# Side-chain swaps in a minibinder against a bacterial DUF7684 protein

The starting design was a 64-residue minibinder, modelled with its first strand and its helix lying against a bacterial DUF7684 domain-containing protein.

Target sequence: MQLLVPSVLTHYGAPYLGVRPIQMSYAQKVIIHSKSGANNTLEALVEQFISDGVRFVAVAGKDCALIEDIIDEIVVGDGSDNTRFILTSSHPGESLEEVIQFVRIVTQGTGEPQLVEL

Starting design: MKEKIVYMTLPPATGSASRRAEAAAAFMRDAAEKLVAEGVEATVDLEVDDDGRPVFRLVRRPRQ

The two are predicted to dock like this:
């Protein structure tokens, strides 16, 4: 049996210092506030949401219905991975404050909503 | 305009889309119940858009 767990987790050379990753996970409930509309960063953003365990995404602002549709398609992918699961909503004509209040009552996910600007 | 409408648009029914549809229905019912408990008129309906996608609509009136 070969043990392949080196004592050094080596990306930056300081494993024994107890350094934690600086990266924060996204909250379980996310509000996308679109000022500029959909852009080419959306796929990477949604893959990060899936990886971080985001449960719910509300979309407000410019092109929010289109952005919701794009997010749904990315989450579903080819449909073969049933662990990929985020519910989404779009909020045409609502102010950001109205969307925040709505998301606070949502029980798909826990905690305070996190705002992400597009 | 005095109504506010929240939309959940779902892909056309596939295997995983059925699970999303059931979860979306439960979500919309729960959200409507909470809004009603806060004194907000809220109803949920289900439509199919021109592309054949299911769309849940939570219709609320912002009166206290």
């Amino acid at each position: 049996m070969q043990l392949l767990v080196p004592s050094v987790l080596t990306h930056y050379g300081a494993p024994y210092l107890g350094v934690r990753p600086i990266q924060m996970s996204y909250a379980q409930k996310v509000i996308i506030h679109s000022k500029s509309g959909a852009n080419n960063t959306l796929e990477a953003l949604v893959e990060q949401f899936i990886s971080d365990g985001v449960r719910f995404v509300a979309v407000a602002g410019k092109d929010c219905a289109l952005i919701e549709d794009i997010i749904d398609e990315i989450v579903v992918g080819d449909g073969s991975d049933n662990t990929r699961f985020i519910l989404t909503s779009s909020h045409p004509g609502e102010s950001l404050e109205e969307v925040i209040q709505f998301v606070r009552i949502v029980t798909q996910g826990t905690g305070e909503p996190q705002l992400v600007e597009l | 305009m005095k109504e506010k409408i929240v939309y959940m648009t779902l892909p056309p029914a596939t295997g995983s889309a059925s699970r999303r549809a059931e979860a979306a229905a439960a979500f919309m019912r729960d959200a409507a119940e909470k809004l009603v408990a806060e004194g907000v008129e809220a109803t949920v309906d289900l439509e199919v858009d021109d592309d054949g996608r299911p769309v849940f609509r939570l219709v609320r009136r912002p009166r206290q």

Along that strand, the backbones of binder Tyr7 and Thr9 hydrogen-bonded to target Ser90 and Glu68. The binder's helix set Arg19, Arg20 and Ala23 against target Phe85, and Phe27 into a hydrophobic patch formed by target Phe56, Leu87, Phe102 and Val106. Binder Lys4, Arg20, Arg53 and Arg60 formed salt bridges with target Glu98, Asp72, Asp69 and Glu94, respectively.

All structures and binding changes were computed predictions, not laboratory measurements. Each design was made from, and compared with, the best sequence so far, called the parent sequence.

## 1. A24L/F27L/E38L

A24L/F27L/E38L was predicted to weaken binding greatly. Binder Phe27 had filled the hydrophobic patch, whereas Ala24 and Glu38 only grazed the target. Leucine may have covered the patch less well than a ring, but the new design could not be placed reliably.

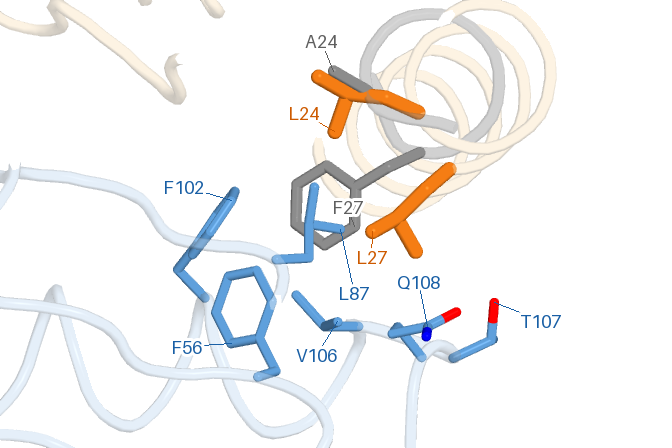
F27L and A24L near target Phe56, Leu87 and Phe102, with old side chains gray, new ones orange and target residues blue. Here and below, any dashes link polar atoms that lie close in one sampled model; the discussion ignores those that don't recur across predictions.

## 2. Y7L/R19Q

Y7L/R19Q was predicted to be strongly deleterious. Binder Tyr7 had rested on target Pro92, and binder Arg19 had reached target Phe85 and the Asn82 backbone. The smaller replacements perhaps fell short of these partners, although their positions were uncertain.

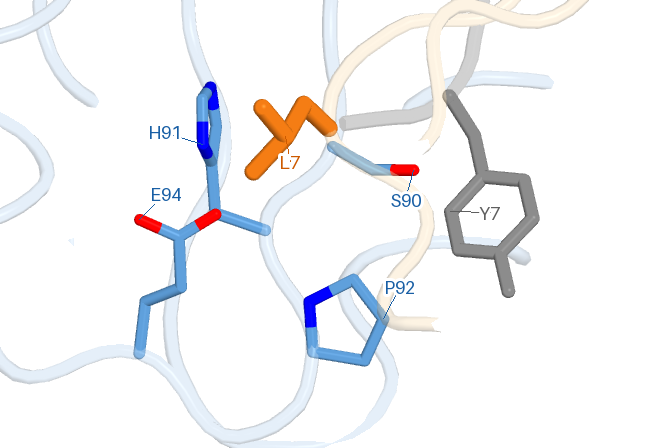
Y7L beside target Ser90, His91 and Pro92.

## 3. R20E/F27Y/L35V

Predicted binding diminished sharply with R20E/F27Y/L35V, and no dependable complex emerged. Glutamate in place of binder Arg20 could repel target Asp72, while tyrosine would bring a hydroxyl into the hydrophobic patch and valine might not reach target Ile105.

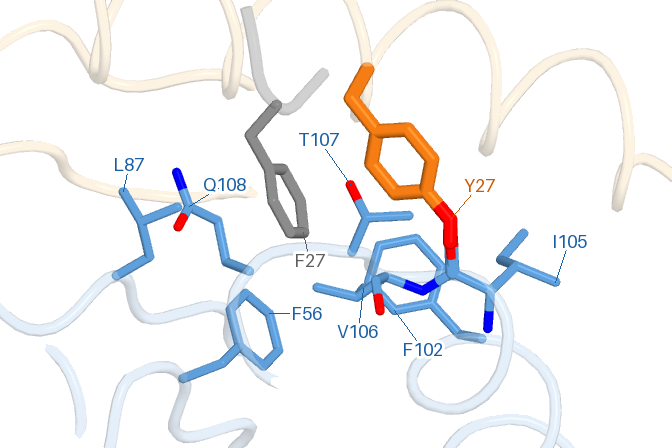
F27Y among target Phe56, Leu87, Phe102 and Val106.

## 4. D45S/L46I

D45S/L46I was predicted to be neutral, and the parent sequence was kept. Neither position, on the binder's second strand, steadily touched the target before or after. Binder Arg19 approached the like-charged target Arg55, and binder Arg20 lost its salt bridge to target Asp72, suggesting that this bridge was not essential.

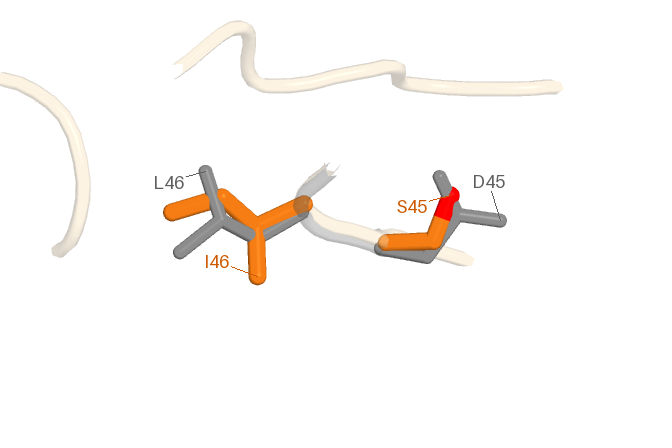
D45S and L46I, with no target residue near enough to draw.

## 5. R20Y/K34L

The swaps R20Y/K34L were predicted to weaken binding severely. Binder Arg20 had engaged target Asp72, Phe85 and the Ile86 backbone, while binder Lys34 lay against target Ile105. The new arrangement was unresolved, but tyrosine probably could not reproduce arginine's flexible reach and hydrogen bonding.

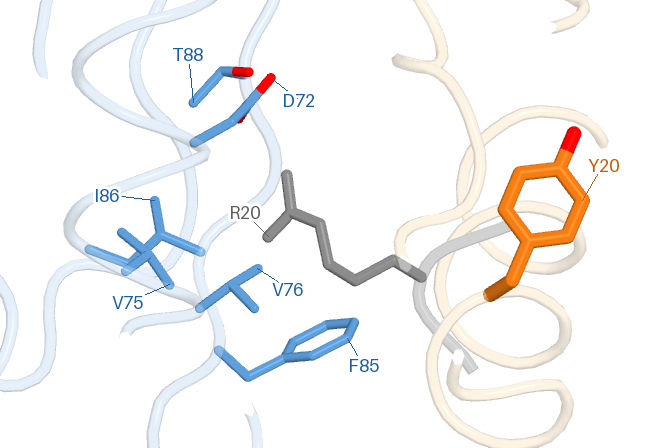
R20Y laid onto the parent sequence's pose, near target Asp72, Phe85 and Ile86.

## 6. E38Y/R53H/L58M

E38Y/R53H/L58M was predicted to diminish binding greatly. On the binder's third strand, Arg53 had paired with target Asp69 and Leu58 had met target Phe102, while binder Glu38 was peripheral. Shorter, mostly uncharged histidine may have forfeited the salt bridge, but no trustworthy pose was available to check.

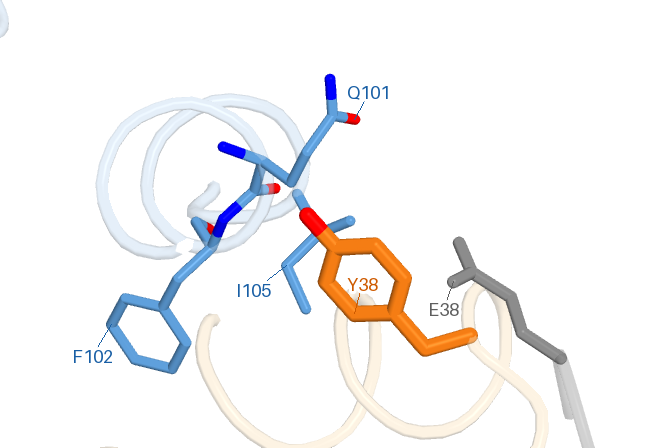
E38Y overlaid on the parent sequence's pose, beside target Gln101, Phe102 and Ile105.

## 7. R20K/L35Y

R20K/L35Y was predicted to be deleterious. Binder Lys20 kept contact with target Phe85 but lost arginine's bonds to Asp72 and the Ile86 backbone, hinting that positive charge alone was insufficient. Binder Tyr35 touched target Phe102 as well as Ile105, while binder Ala31 lost contact with Phe102, so the added bulk may also have mattered.

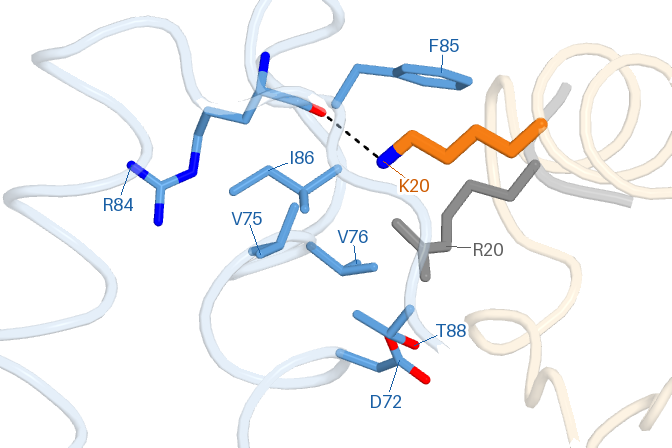
R20K near target Asp72, Phe85 and Ile86.

## 8. Y7F/R20L/D30T

With Y7F/R20L/D30T, binding was predicted to be far weaker, and the binder's placement was uncertain. Phenylalanine preserved the ring of binder Tyr7, and binder Asp30 had only brushed target Thr107. A plausible cause was therefore binder Leu20, whose side chain cannot form arginine's polar bonds, though it was not tested alone.

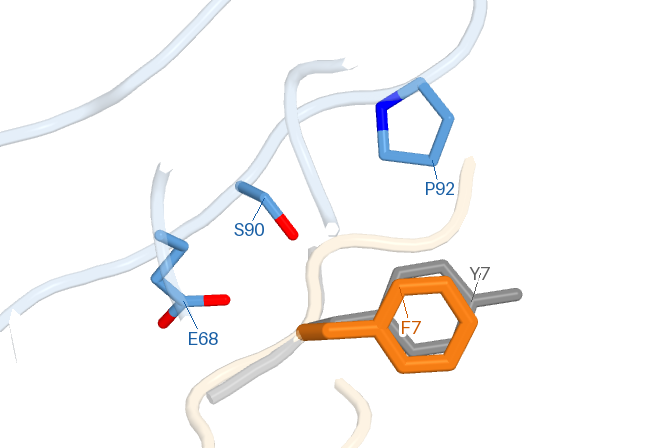
Y7F with target Glu68, Ser90 and Pro92.

## 9. P11Q/R60Y

P11Q/R60Y was predicted to strengthen binding greatly, and this design became the parent sequence. In the loop after the binder's first strand, Pro11 had touched only target Val76. Gln11 also lay against target Asp72 and Glu73 and made a backbone hydrogen bond to Asp72, presumably using the amide hydrogen that proline lacks. Binder Tyr60 replaced the salt bridge to target Glu94 with a hydrogen bond and stayed against Phe102. Either swap could have contributed.

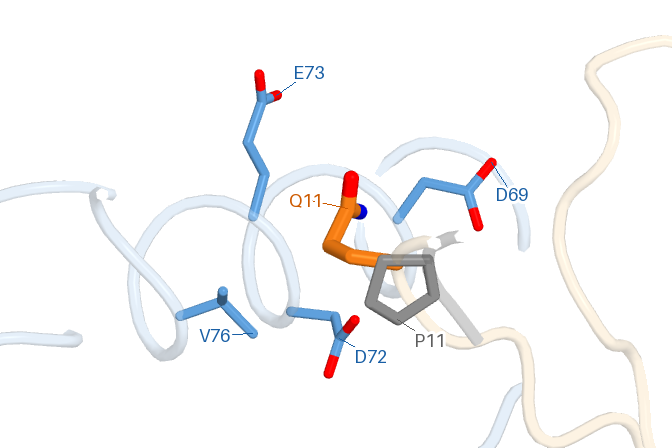
P11Q facing target Asp69, Asp72, Glu73 and Val76.

## 10. K4S/V6F/L35V

K4S/V6F/L35V was predicted to be highly deleterious, leaving no well-defined complex. Serine could not keep binder Lys4's salt bridge to target Glu98. Phenylalanine may have crowded binder Val6's site against target His91 and Phe102, and shortening binder Leu35 may have loosened its hold on target Phe102, Ile105 and Val106.

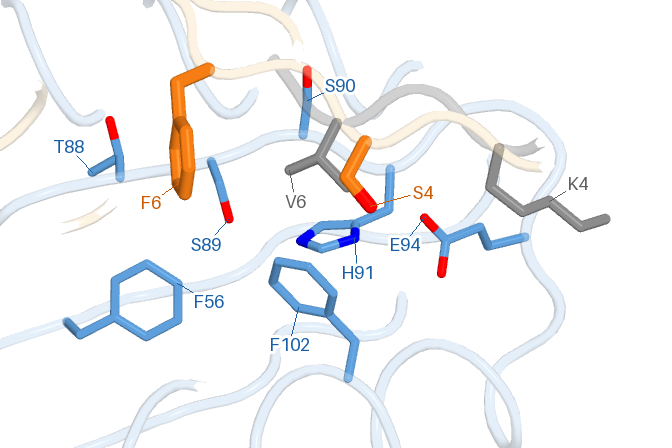
V6F and K4S laid onto the parent sequence's pose, near target His91, Glu94 and Phe102.

## 11. K4R/V40Y

K4R/V40Y was predicted to boost binding, and both swaps were carried forward. Binder Arg4 kept the salt bridge to target Glu98 and now also lay against that residue, while giving up lysine's bond to the Gly93 backbone. Binder Val40 had made no steady contact, but the longer Tyr40 hydrogen-bonded to target Gln101. Greater reach at either position may have helped.

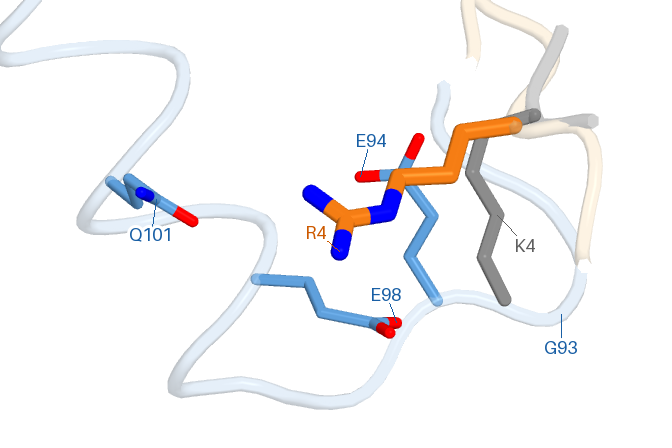
K4R near target Gly93, Glu94, Glu98 and Gln101.

## 12. Y7E/M8I/R53K

Y7E/M8I/R53K was predicted to be beneficial and became the parent sequence. Binder Glu7 kept the backbone pairing with target Ser90 but left Pro92, and binder Ile8 retained only target Ser89 from methionine's wider footprint. Binder Lys53 preserved the salt bridge to target Asp69 and settled against it, while the backbone of binder Ile5 gained a hydrogen bond to target Glu94. Given the packing lost, these contacts did not clearly explain the gain.

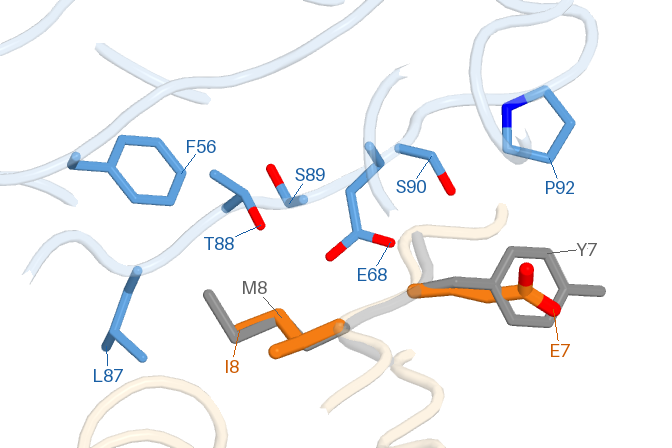
M8I and Y7E along target Leu87, Thr88, Ser89 and Ser90.

## 13. I8K/F27L

Predicted binding weakened steeply with I8K/F27L. Binder Lys8 formed salt bridges to target Glu68 and Asp72, but the backbones of binder Thr9 and Gln11 lost their bonds to those same acids, so lysine may have competed for them. Binder Leu27 still touched target Phe56 and Leu87 but no longer reached Thr107.

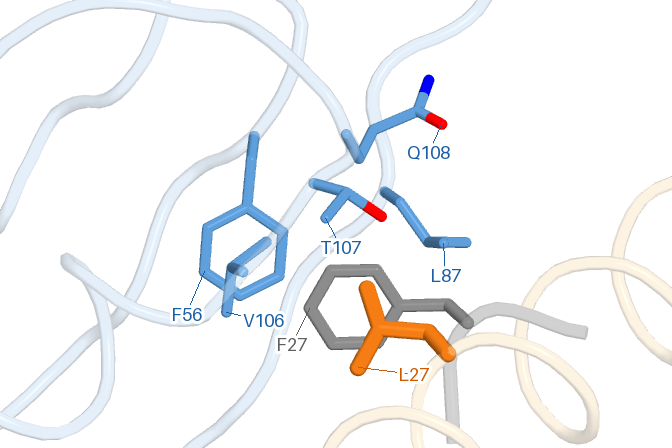
F27L near target Phe56, Leu87 and Thr107.

## 14. T9D/L10E

T9D/L10E was predicted to diminish binding severely. Binder Asp9 kept its backbone bond to target Glu68 but put negative charge beside Glu68 and Asp69. Binder Glu10 lost leucine's faint contact with target Asp72, and binder Gln11 lost hydrogen bonds to the same acidic helix. Charge repulsion was a likely cause.

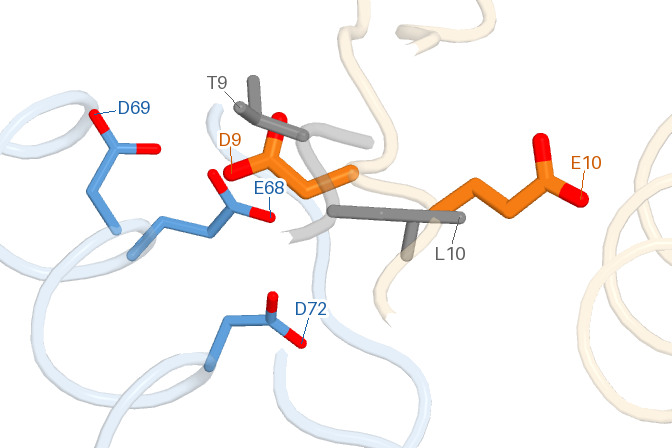
T9D and L10E opposite target Glu68, Asp69 and Asp72.

## 15. Q11P/A31I

The pair Q11P/A31I was predicted to be strongly deleterious. Restored binder Pro11 touched target Asp72 and Val76 but made none of glutamine's hydrogen bonds to Asp69 and Asp72. Binder Ile31 extended alanine's contact with target Val106 to Phe102 and Ile105. Together with design 9, this suggested that the loop's hydrogen bonds mattered, although a cost from isoleucine could not be excluded.

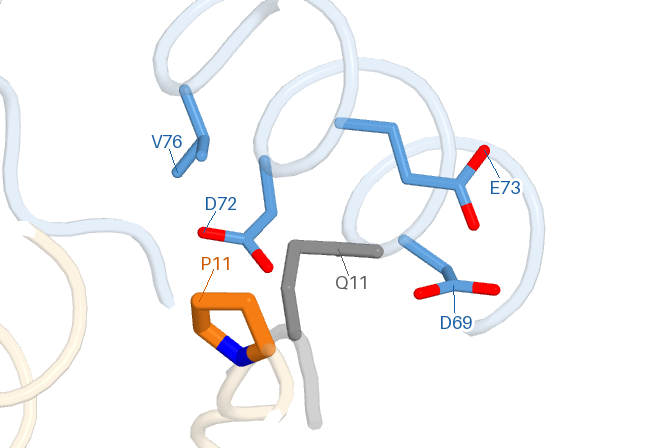
Q11P beside target Asp69, Asp72, Glu73 and Val76.

## 16. E7T/Y40N

E7T/Y40N was predicted to weaken binding greatly. Binder Thr7 kept the backbone pairing with target Ser90 and added a hydrogen bond to it, while binder Asn40 lost tyrosine's by now marginal contact with target Gln101 and Ile105. Binder Gln11 lost its backbone bond to target Asp72, but contacts were gained elsewhere, leaving the size of the drop unexplained.

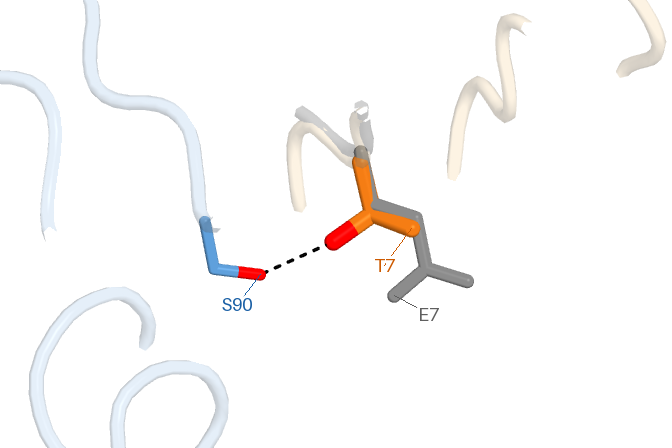
E7T next to target Ser90.

## 17. E7Y/T9Q/K34R

Binding was predicted to diminish sharply with E7Y/T9Q/K34R. Binder Tyr7 regained target Pro92, and binder Gln9 pressed against target Glu68 and Asp72. Binder Arg34 spread over target Ile105, Val106 and Gln108 but lost lysine's bond to the Val106 backbone. Binder Ile5 and Gln11 also lost hydrogen bonds, for which the extra packing apparently did not compensate.

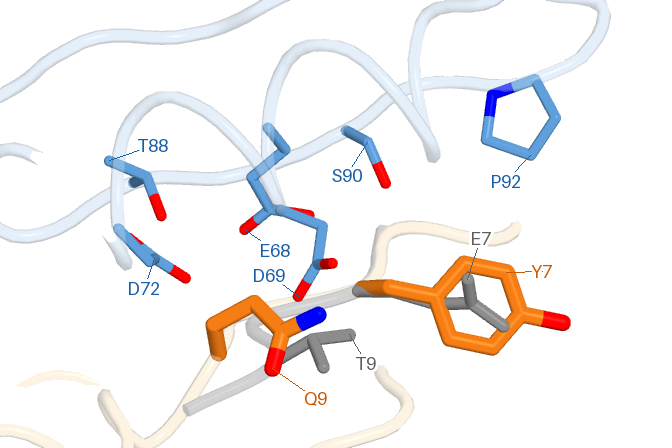
E7Y and T9Q near target Glu68, Asp72, Ser90 and Pro92.

## 18. K34N/L58I

K34N/L58I was predicted to be highly deleterious. The shorter binder Asn34 bonded to the backbone of target Ile105 instead of Val106, while binder Ile58 still met target Phe102. At the helix's other end, binder Arg19 and Arg20 lost their contacts with target Phe85 and the Ile86 backbone, respectively, suggesting that the helix had shifted.

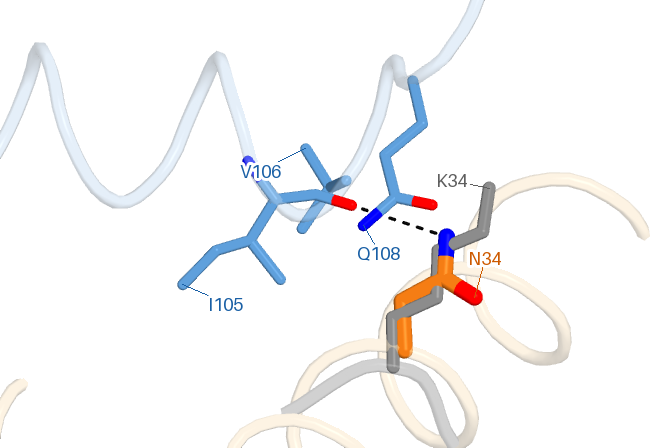
K34N beside target Ile105, Val106 and Gln108.

## 19. V6L/A31K

V6L/A31K was predicted to weaken binding severely, and no credible binding geometry was found. Binder Val6 had fitted against target His91 and Phe102, and binder Ala31 against target Val106. Both sites may have been too tight for larger side chains, and lysine would also bring charge to a nonpolar surface.

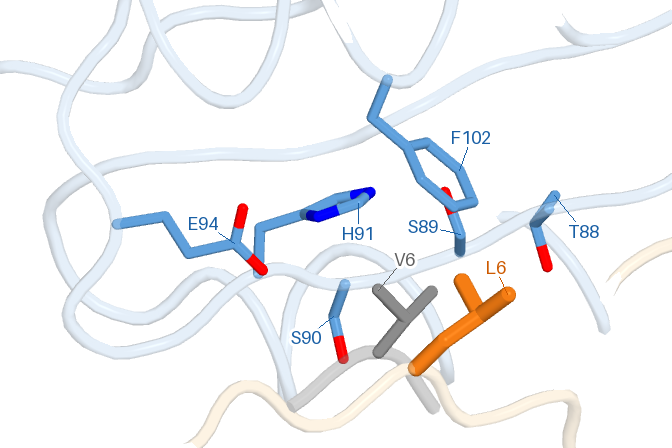
V6L near target Ser89, His91 and Phe102.

## Final design

Design 12 was the best overall and was predicted to bind far more strongly than the start. It carried K4R/Y7E/M8I/P11Q/V40Y/R53K/R60Y.

Final sequence: MKERIVEITLQPATGSASRRAEAAAAFMRDAAEKLVAEGYEATVDLEVDDDGKPVFRLVYRPRQ

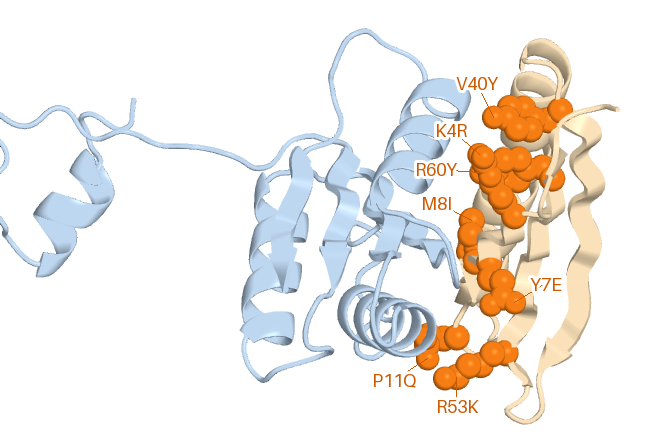
The final complex, with the target pale blue, the binder pale orange and side chains that differ from the start as orange spheres.

## What the predictions favored

No swap was tested alone, so the preferences at single positions are inferences. The predictions favored a binder whose backbone hydrogen-bonded to the target, with positions 5, 7, 9 and 11 engaging target Glu94, Ser90, Glu68 and Asp72. Glutamine suited binder position 11, where its side chain also bonded to the target's acidic helix. Binder Arg4 and Lys53 complemented target Glu98 and Asp69, and binder Arg20 spanned target Asp72, Phe85 and the Ile86 backbone.

The hydrophobic surface favored binder Phe27 against target Phe56 and Leu87, with binder Val6, Leu35, Leu58 and Tyr60 around target Phe102. At target Val106, it favored a small binder Ala31 and a Lys34 able to reach the backbone.

On the binder, the predictions argued against replacing Arg20 or Phe27, enlarging positions 6 or 31, and placing lysine at 8, acids at 9 and 10, or proline at 11. They also disfavored new side-chain contacts that came at the expense of the strand's and loop's backbone hydrogen bonds.